The target was the Secretion system C-terminal sorting domain-containing protein from Phaeodactylibacter.

Its sequence: MKHTLPLLFLLLATFSLSASTGLENNIEPFPPYTVASTPADLKVYPNPAVDYISLTEAQGVTEITVFNLVGRAMKRFQLDYAKQQFYVGDLPKGMYLVQIKGSNDNVLTTQRLHKQ

The starting design, a 94-residue minibinder: SIPEFARIRLELRPNSDLMRILYISYVIVARYAANGPEAGYTEKQIENGISILEDYADTVKEALARGEYDLSEEEVEKLKRMVELIEEALEILQ

Predicted structure:
Amino acid sequence: MKHTLPLLFLLLATFSLSASTGLENNIEPFPPYTVASTPADLKVYPNPAVDYISLTEAQGVTEITVFNLVGRAMKRFQLDYAKQQFYVGDLPKGMYLVQIKGSNDNVLTTQRLHKQ
Amino acid sequence: SIPEFARIRLELRPNSDLMRILYISYVIVARYAANGPEAGYTEKQIENGISILEDYADTVKEALARGEYDLSEEEVEKLKRMVELIEEALEILQ
């Protein structure tokens, strides 16, 4: 039986300051990992992109965030009824990750984007 | 290792939704690789974690191969180490 448990359940236990698992204990307790199911036809296009990107299906989408590889949000778009194209032409050439959110801040999908 | 991945994530962007999702995915997959079903994750959680890690690692490797990124040398070295950790965990599952 392990001597260490999740931090919230270890009120009666002590943690060694020199334990190799100390970094793990400094991290937020996490619930079972879940991401909302991805609609099969929700895709970012064109990919590669030049100036604009669009979604194949925007119903239920509230937000698009374009992250660089280290997680900096480079662009953030709030979707309203009429918006169908999202400007990315000012982004440096390279690879990005596009996070698409729906209602209640649910992440629907994260897709790679190659910006030319 | 989970402690090393956690440290790198915190050094890059501690408040990034992207880095948080990558960390959760790595913990799930790494614990499953080490402990199998006793890790306590559902098949769906494990599948999602693997997919997220594979897509990220492939994207980083492609960006590095193309030389198309706006990142410091330190950031690049941290990403390379994250990809190594991801690939080590995934290889155990194969």
């Amino acid at each position: 039986m392990k001597h260490t448990l999740p931090l919230l359940f270890l009120l009666l236990a002590t943690f060694s300051l020199s334990a190799s698992t100390g970094l793990e204990n400094n991290i937020e307790p996490f619930p079972p990992y879940t991401v909302a199911s991805t609609p099969a036809d929700l895709k970012v296009y064109p990919n590669p992109a030049v100036d604009y990107i669009s979604l194949t299906e925007a119903q239920g989408v509230t937000e698009i965030t374009v992250f660089n590889l280290v997680g900096r949000a480079m662009k953030r778009f709030q979707l309203d009824y009429a918006k169908q194209q999202f400007y990315v032409g000012d982004l440096p050439k390279g690879m990005y990750l596009v996070q698409i959110k729906g209602s209640n801040d649910n992440v629907l999908t994260t897709q790679r984007l190659h910006k030319q | 290792s989970i402690p090393e991945f956690a440290r790198i994530r915190l050094e890059l962007r501690p408040n990034s939704d992207l880095m948080r999702i990558l960390y959760i995915s790595y913990v799930i997959v790494a614990r499953y690789a080490a402990n199998g079903p006793e890790a306590g994750y559902t098949e769906k959680q494990i599948e999602n974690g693997i997919s997220i890690l594979e897509d990220y690692a492939d994207t980083v490797k492609e960006a590095l191969a193309r030389g198309e990124y706006d990142l410091s040398e330190e950031e690049v070295e941290k990403l390379k180490r994250m990809v190594e950790l991801i690939e080590e965990a995934l290889e155990i599952l194969q």

Every structure and change in binding described here was predicted by computation, and none was measured.

## Round 1: S25A and L79V

We begin with a pair of mutations in the binder. Ser25, in helix 2, made a hydrogen bond to the target's Tyr33, while Leu79, in helix 4, rested against the target's Leu69 and Val70. When S25A and L79V were modeled, the stability of the complex was essentially unaffected, so the starting design remained the current lead.

Alanine could not keep the hydrogen bond, and the shorter valine only grazed its two partners as the binder shifted. Apparently neither interaction was essential in its original form.

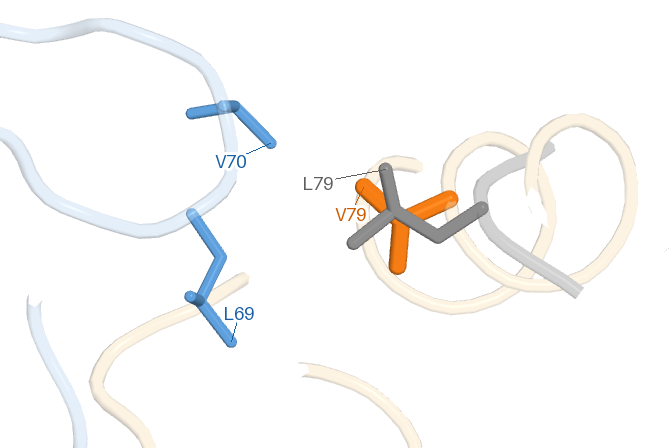
L79V beside the target's Leu69 and Val70, with the old side chain in gray, the new one in orange and target residues in blue. In every panel, a dashed line is a polar contact in that particular model; the text counts only contacts that most of the models share.

## Round 2: R20H and I21V

Both positions lay in binder helix 2, where Arg20 formed a salt bridge with the target's Glu28 and Ile21 leaned on the target's Tyr33 and Val107. When R20H and I21V were introduced into the current lead, predicted binding held steady, and the pair was not kept.

His20 had no lasting partner, and Val21 merely brushed the target's Tyr33 and Gln99. The binder moved and its Thr59 gained a hydrogen bond to the target's Arg112, which may have offset those losses.

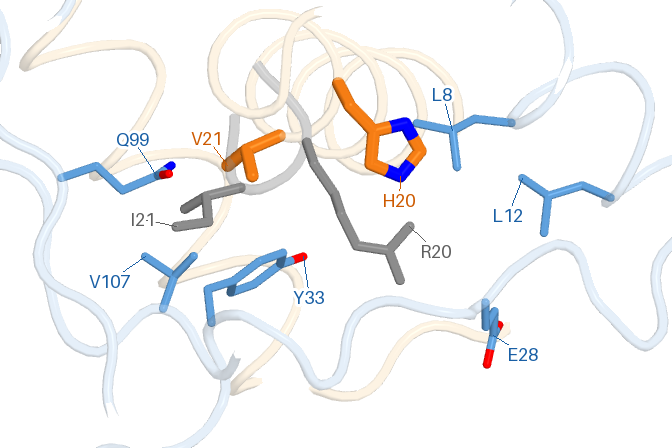
R20H and I21V, with target residues including Glu28, Tyr33, Gln99 and Val107.

## Round 3: S16Q

The binder's Ser16, in the loop before helix 2, sat against the target's Gly71 and hydrogen-bonded to its backbone. Carrying S16Q, the binder was predicted to bind worse than the current lead, and the mutation was dropped.

Gln16 held no stable contact, and the binder's nearby Arg13 came away from the target's Gly71 and Arg72. Because glycine has no side chain, a partner can come very close to its backbone. Serine probably fitted that narrow space, whereas glutamine was too long.

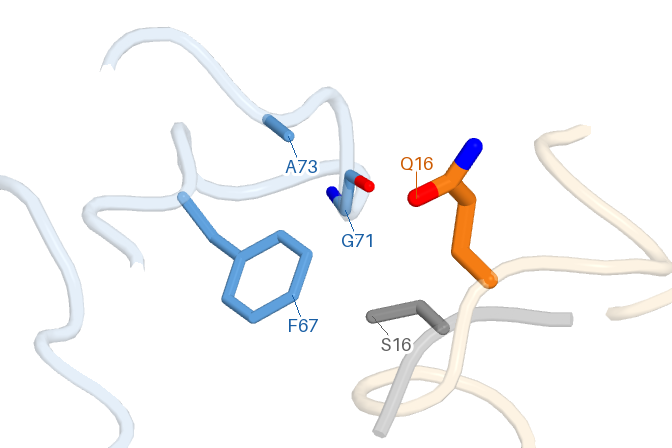
S16Q with the target's Phe67, Gly71 and Ala73.

## Round 4: L71K

Leu71, in the binder loop between helices 3 and 4, nestled against the target's Leu69 and Val70. Under L71K, the modeled interface became far weaker, so leucine stayed.

The binder shifted, and Lys71 engaged neither residue. Consider what those partners offered: two hydrocarbon side chains, with nothing to balance a positive charge. Lysine likely preferred water, leaving this hydrophobic patch poorly covered.

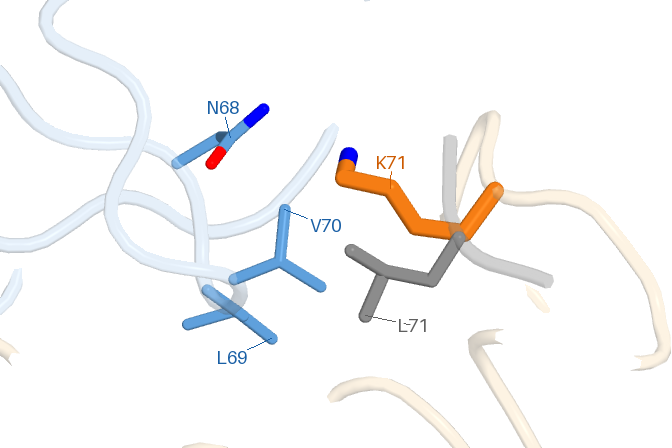
L71K with the target's Asn68, Leu69 and Val70.

## Round 5: R31V and A63F

Arg31, in binder helix 2, had no regular partner on the target, while Ala63, in helix 3, touched the target's Met95. The affinity prediction for R31V with A63F was a steep decline from the current lead, and neither was retained.

Val31 also stayed clear of the target. Phe63 reached the target's Leu69, Gly94 and Met95, but the binder moved, its Thr59 leaving Met95 and its Leu71 leaving Leu69. The ring may have wedged into a space sized for alanine, although we cannot separate its effect from that of R31V.

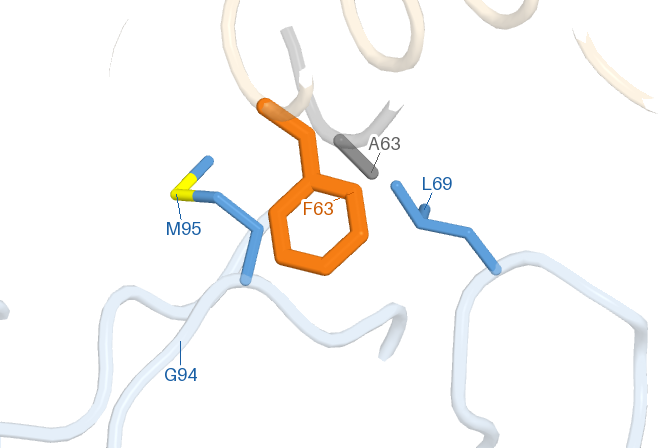
A63F with the target's Leu69, Gly94 and Met95.

## Round 6: P3L

Pro3 sat near the start of binder helix 1, with no consistent hold on the target. When P3L was modeled, the complex was about as stable as before, and the current lead stood.

Leu3 skimmed the target's Leu23, and the binder's Arg13 lost its packing against the target's Arg72. Such a glancing touch by leucine probably buried too little surface to matter.

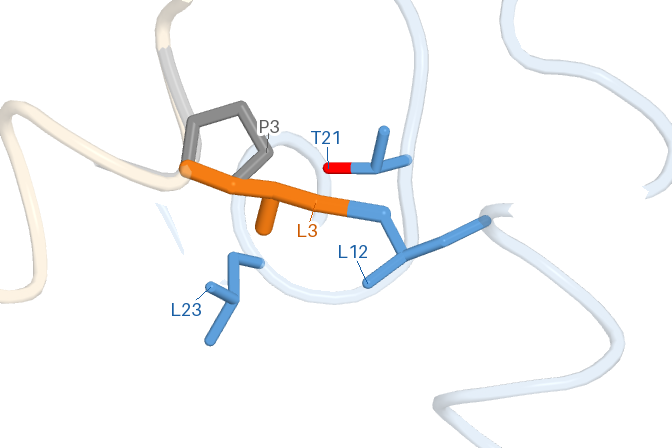
P3L with the target's Leu12, Thr21 and Leu23, the old binder overlaid on the new pose.

## Round 7: R66E

Arg66, in binder helix 3, made only faint contact with the target's His114. When R66E went into the current lead, computed binding stayed level, so the mutation was left behind.

The binder repositioned, and Glu66 found no lasting partner. Tolerance of a full charge reversal suggested that this position lay at the fringe of the interface.

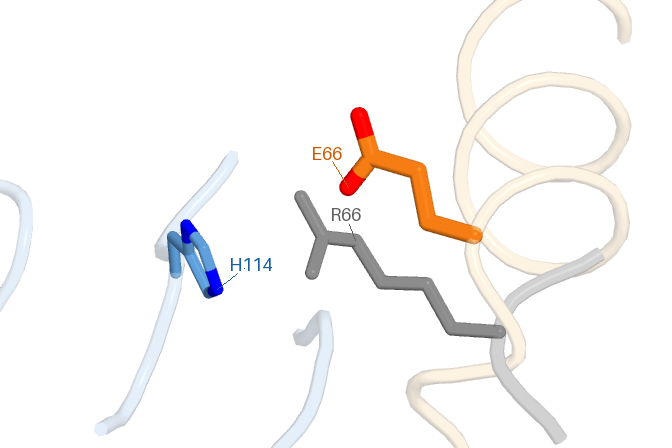
R66E with the target's His114.

## Round 8: I2N

Ile2, in binder helix 1, made no sustained contact with the target. Carrying I2N, the binder was expected to bind much like the current lead, which kept its place.

Asn2 was equally uninvolved. Elsewhere, the binder's Lys44 met the target's Ala36 and its Asn48 met the target's Val35, but these additions seemed to count for little.

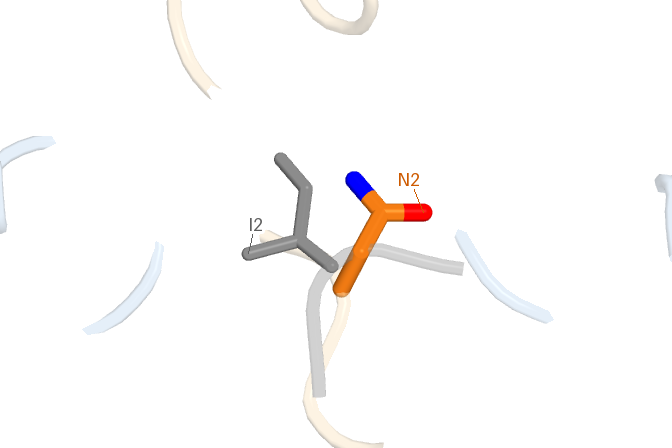
I2N, with the old binder overlaid on the new pose and no target residue near enough to draw.

## Round 9: L18S and E62F

Leu18, in binder helix 2, lay among the target's Phe67, Gly71 and Leu97. Glu62, in helix 3, formed a salt bridge with the target's Arg112. Under L18S and E62F, the predicted interface became weaker, and both were discarded.

In the shifted complex, Ser18 retained only Phe67, while Phe62 traded the salt bridge for contact with the target's Met95 and His114. The cost could have come from lost hydrophobic packing, the lost charge pair, or both.

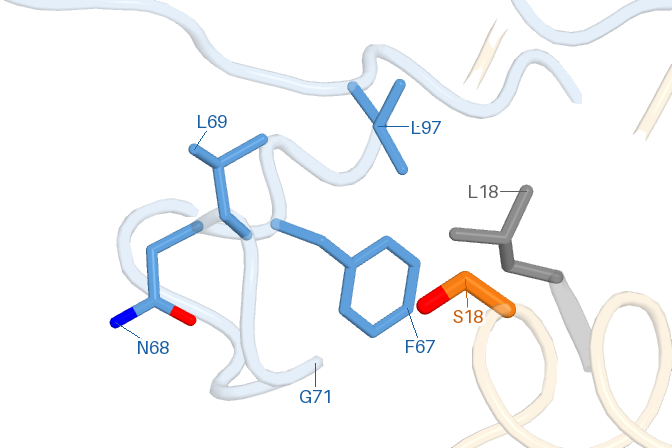
L18S with target residues including Phe67, Gly71 and Leu97.

## Round 10: S16M

Here we return to the binder's loop residue Ser16 and its hydrogen bond to the backbone of the target's Gly71. For S16M, computed affinity showed a decline from the current lead, so serine stayed.

Met16 still touched Gly71 but made no hydrogen bond, and the binder's Arg13 again slipped off the target's Gly71 and Arg72. With a polar and a nonpolar replacement both faring worse, the position seemed to need serine's combination of small size and a hydroxyl.

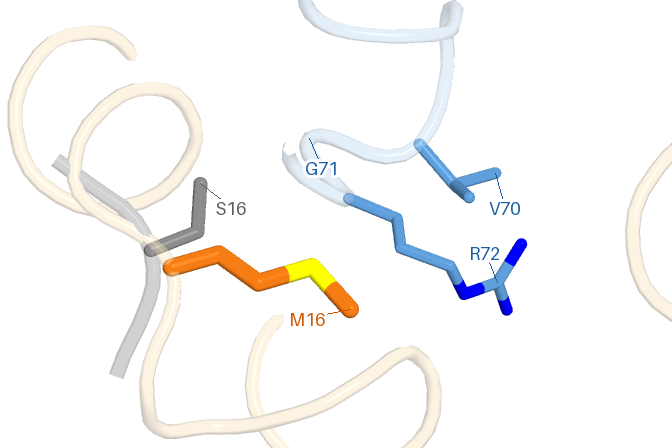
S16M with the target's Val70, Gly71 and Arg72, the old binder overlaid on the new pose.

## Round 11: Y23M

Tyr23 belonged to binder helix 2 but had no persistent target partner. When Y23M was modeled, the complex was neither stabilized nor destabilized to any clear degree, and the mutation was not adopted.

Met23 likewise stayed out of the interface. The binder resettled, bringing its Ile24 against the target's Pro29 and its Glu75 into a salt bridge with the target's Arg72, with no evident net benefit.

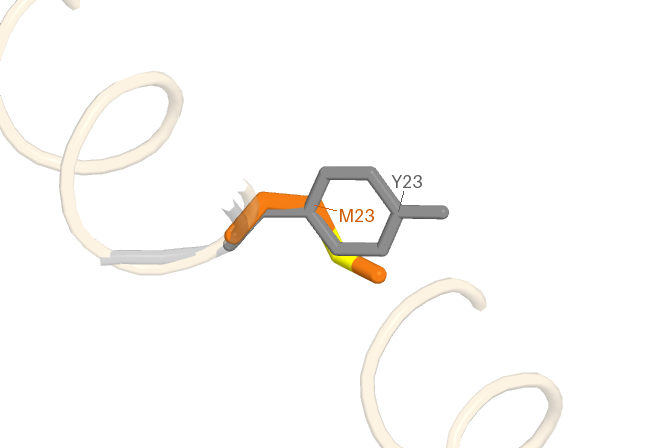
Y23M, with the old binder overlaid on the new pose and no target residue close enough to show.

## Round 12: P3E

This round revisited Pro3 in binder helix 1, which had no firm contact with the target. When P3E was introduced, predicted binding held about even, leaving the current lead unchanged.

Glu3 found no stable partner, though the binder moved and its Ile28 met the target's Phe30. Since leucine and glutamate fared alike, position 3 probably had little say in binding.

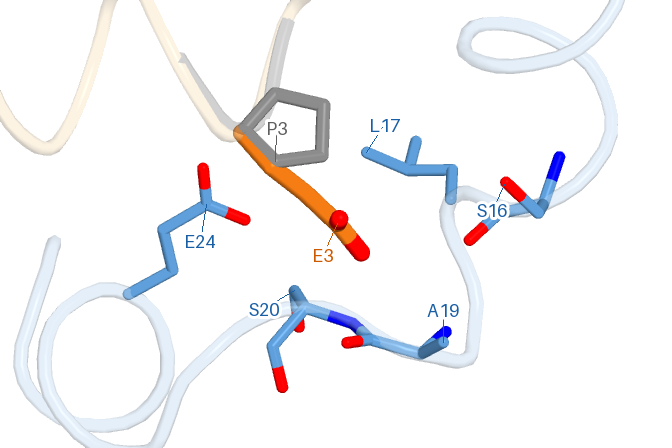
P3E with target residues including Ser16, Leu17 and Glu24, the old binder overlaid on the new pose.

## Round 13: L79I

Leu79, in binder helix 4, contacted the target's Leu69 and Val70. Carrying L79I, the binder was modeled as binding like the current lead, and leucine was retained.

Ile79 kept only Leu69, while the binder's Leu71 lost touch with that same target residue. Together with the valine of round 1, this suggested that position 79 accepted several aliphatic shapes.

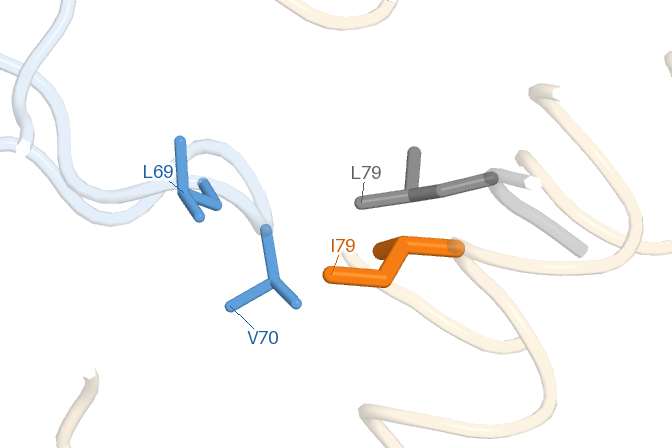
L79I with the target's Leu69 and Val70.

## Round 14: R13S

Arg13, in the binder loop after helix 1, lay across the target's Val70, Gly71 and Arg72, placing two positive charges close together. Under R13S, the predicted interface became stronger, and this variant became the current lead.

Ser13 stayed against Gly71 and hydrogen-bonded to the backbone of Val70. As the binder adjusted, its Glu75 paired with the target's Arg72 and its Thr59 hydrogen-bonded to the target's Arg112. Both of those side effects had appeared earlier without any gain, so the likelier explanation was relief of charge repulsion together with the new backbone bond.

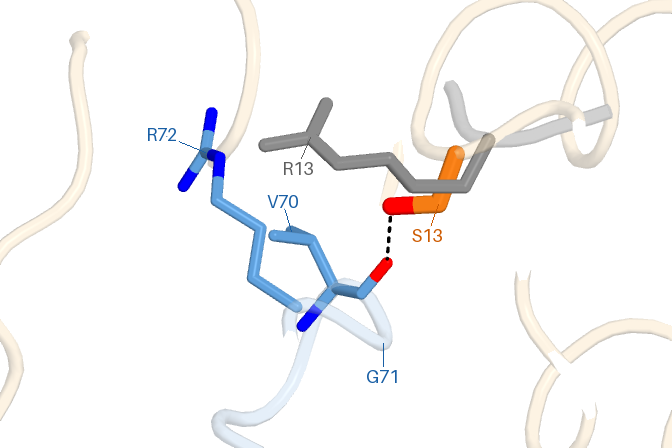
R13S with the target's Val70, Gly71 and Arg72.

## Round 15: Y41D and Q45E

Neither Tyr41, in a binder loop, nor Gln45, in helix 3, reliably touched the target. Predicted affinity with Y41D and Q45E showed no real departure from the current lead, so only R13S went forward.

Asp41 remained unengaged, and Glu45 just reached the target's Leu8. The binder shifted and its Leu71 regained the target's Leu69, but the new acids formed no salt bridges to the target, which may explain the flat result.

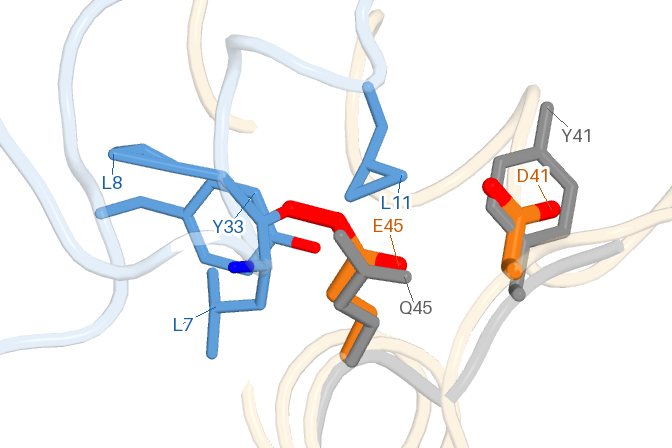
Y41D and Q45E with the target's Leu7, Leu8, Leu11 and Tyr33, the old binder overlaid on the new pose.

## Round 16: I21Q and I24H

In helix 2 of the current lead, Ile21 rested on the target's Val107 and Ile24 on the target's Pro29. When I21Q and I24H were modeled, the complex was stabilized, and both joined R13S in the current lead.

Gln21 lay against the target's Tyr33 and hydrogen-bonded to its strand residues Gln99 and Thr110, while His24 met the target's Phe30. With the binder's repositioning, its Ser13 switched to bonding the backbone of the target's Gly71, and its Arg31 formed a salt bridge with the target's Glu24. Glutamine's amide can satisfy polar groups that isoleucine and valine cannot. That was a plausible source of the gain, but neither mutation was tested alone.

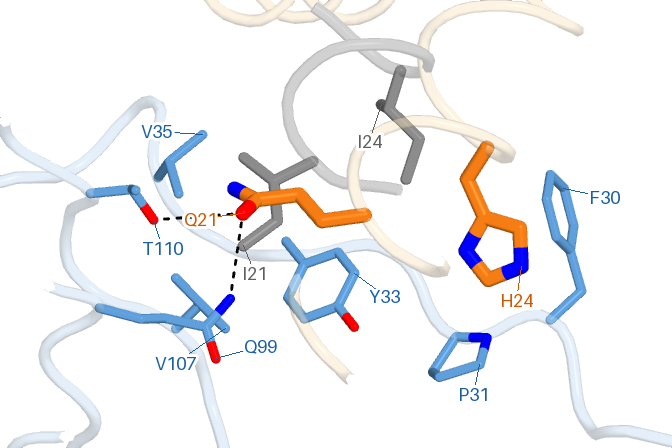
I21Q and I24H with target residues including Phe30, Tyr33, Gln99 and Thr110.

## Round 17: D55L

Asp55, in binder helix 3, had only a marginal contact with the target's Arg112. When D55L was introduced into the current lead, predicted binding improved, and the mutation was kept.

Leu55 settled against the target's Leu97 and Gln111. The binder shifted too, bringing its Ile52 onto the target's Thr110 and the backbone of its Asp17 into a hydrogen bond with the target's Gln99. Leucine probably helped by covering nonpolar strand surface where aspartate had offered a poorly paired charge.

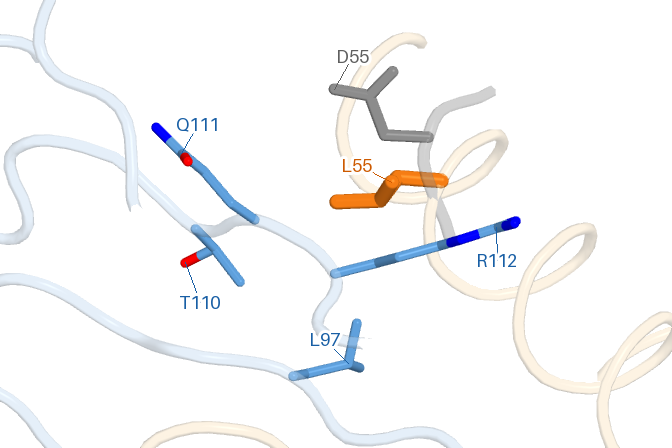
D55L with the target's Leu97, Thr110, Gln111 and Arg112.

## What the predictions favored

The best design overall carried R13S, I21Q, I24H and D55L, and was predicted to bind far better than the start, with a confidently modeled interface.

Its sequence: SIPEFARIRLELSPNSDLMRQLYHSYVIVARYAANGPEAGYTEKQIENGISILELYADTVKEALARGEYDLSEEEVEKLKRMVELIEEALEILQ

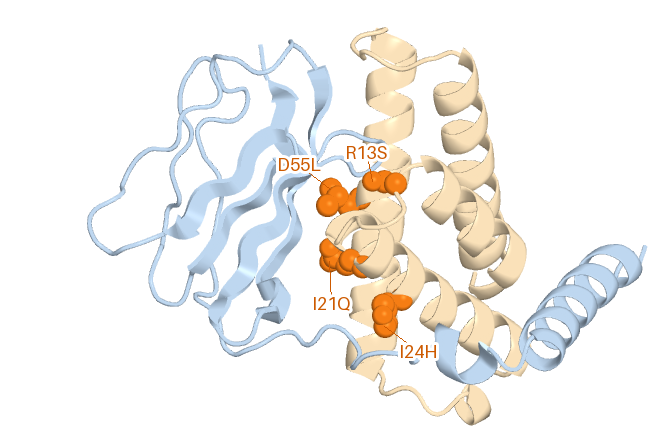
The whole final complex, with the target in pale blue, the binder in pale orange and side chains that differ from the start as orange spheres.

So what did this target want? Around its loop from Leu69 to Arg72, the predictions favored hydrophobic cover and close backbone hydrogen bonds. The binder's Leu71 supplied cover, alongside Leu12, Met19 and a more forgiving aliphatic position 79. Its small serines at 13 and 16, together with Tyr56, supplied the hydrogen bonds.

Along the target's strands, the favored binder set Leu18 and Leu55 against the target's Leu97, and the compact Thr59 and Ala63 against its Met95. Polar sites had polar partners: binder Gln21 for the target's Gln99 and Thr110, and binder Asp17, Glu62 and Glu68 for the target's Lys101, Arg112 and Lys93, respectively. The binder's His24 arrived with Gln21 but kept no firm contact in the final model.

The predictions argued against a positive charge at binder position 71, arginine at 13 and long side chains at 16. More tentatively, since these came from paired mutations, they disfavored bulk at 63, a small polar residue at 18 and loss of the acid at 62. Changes at outlying positions made little difference, and the designs that fared best matched size, charge and polarity where the two proteins met.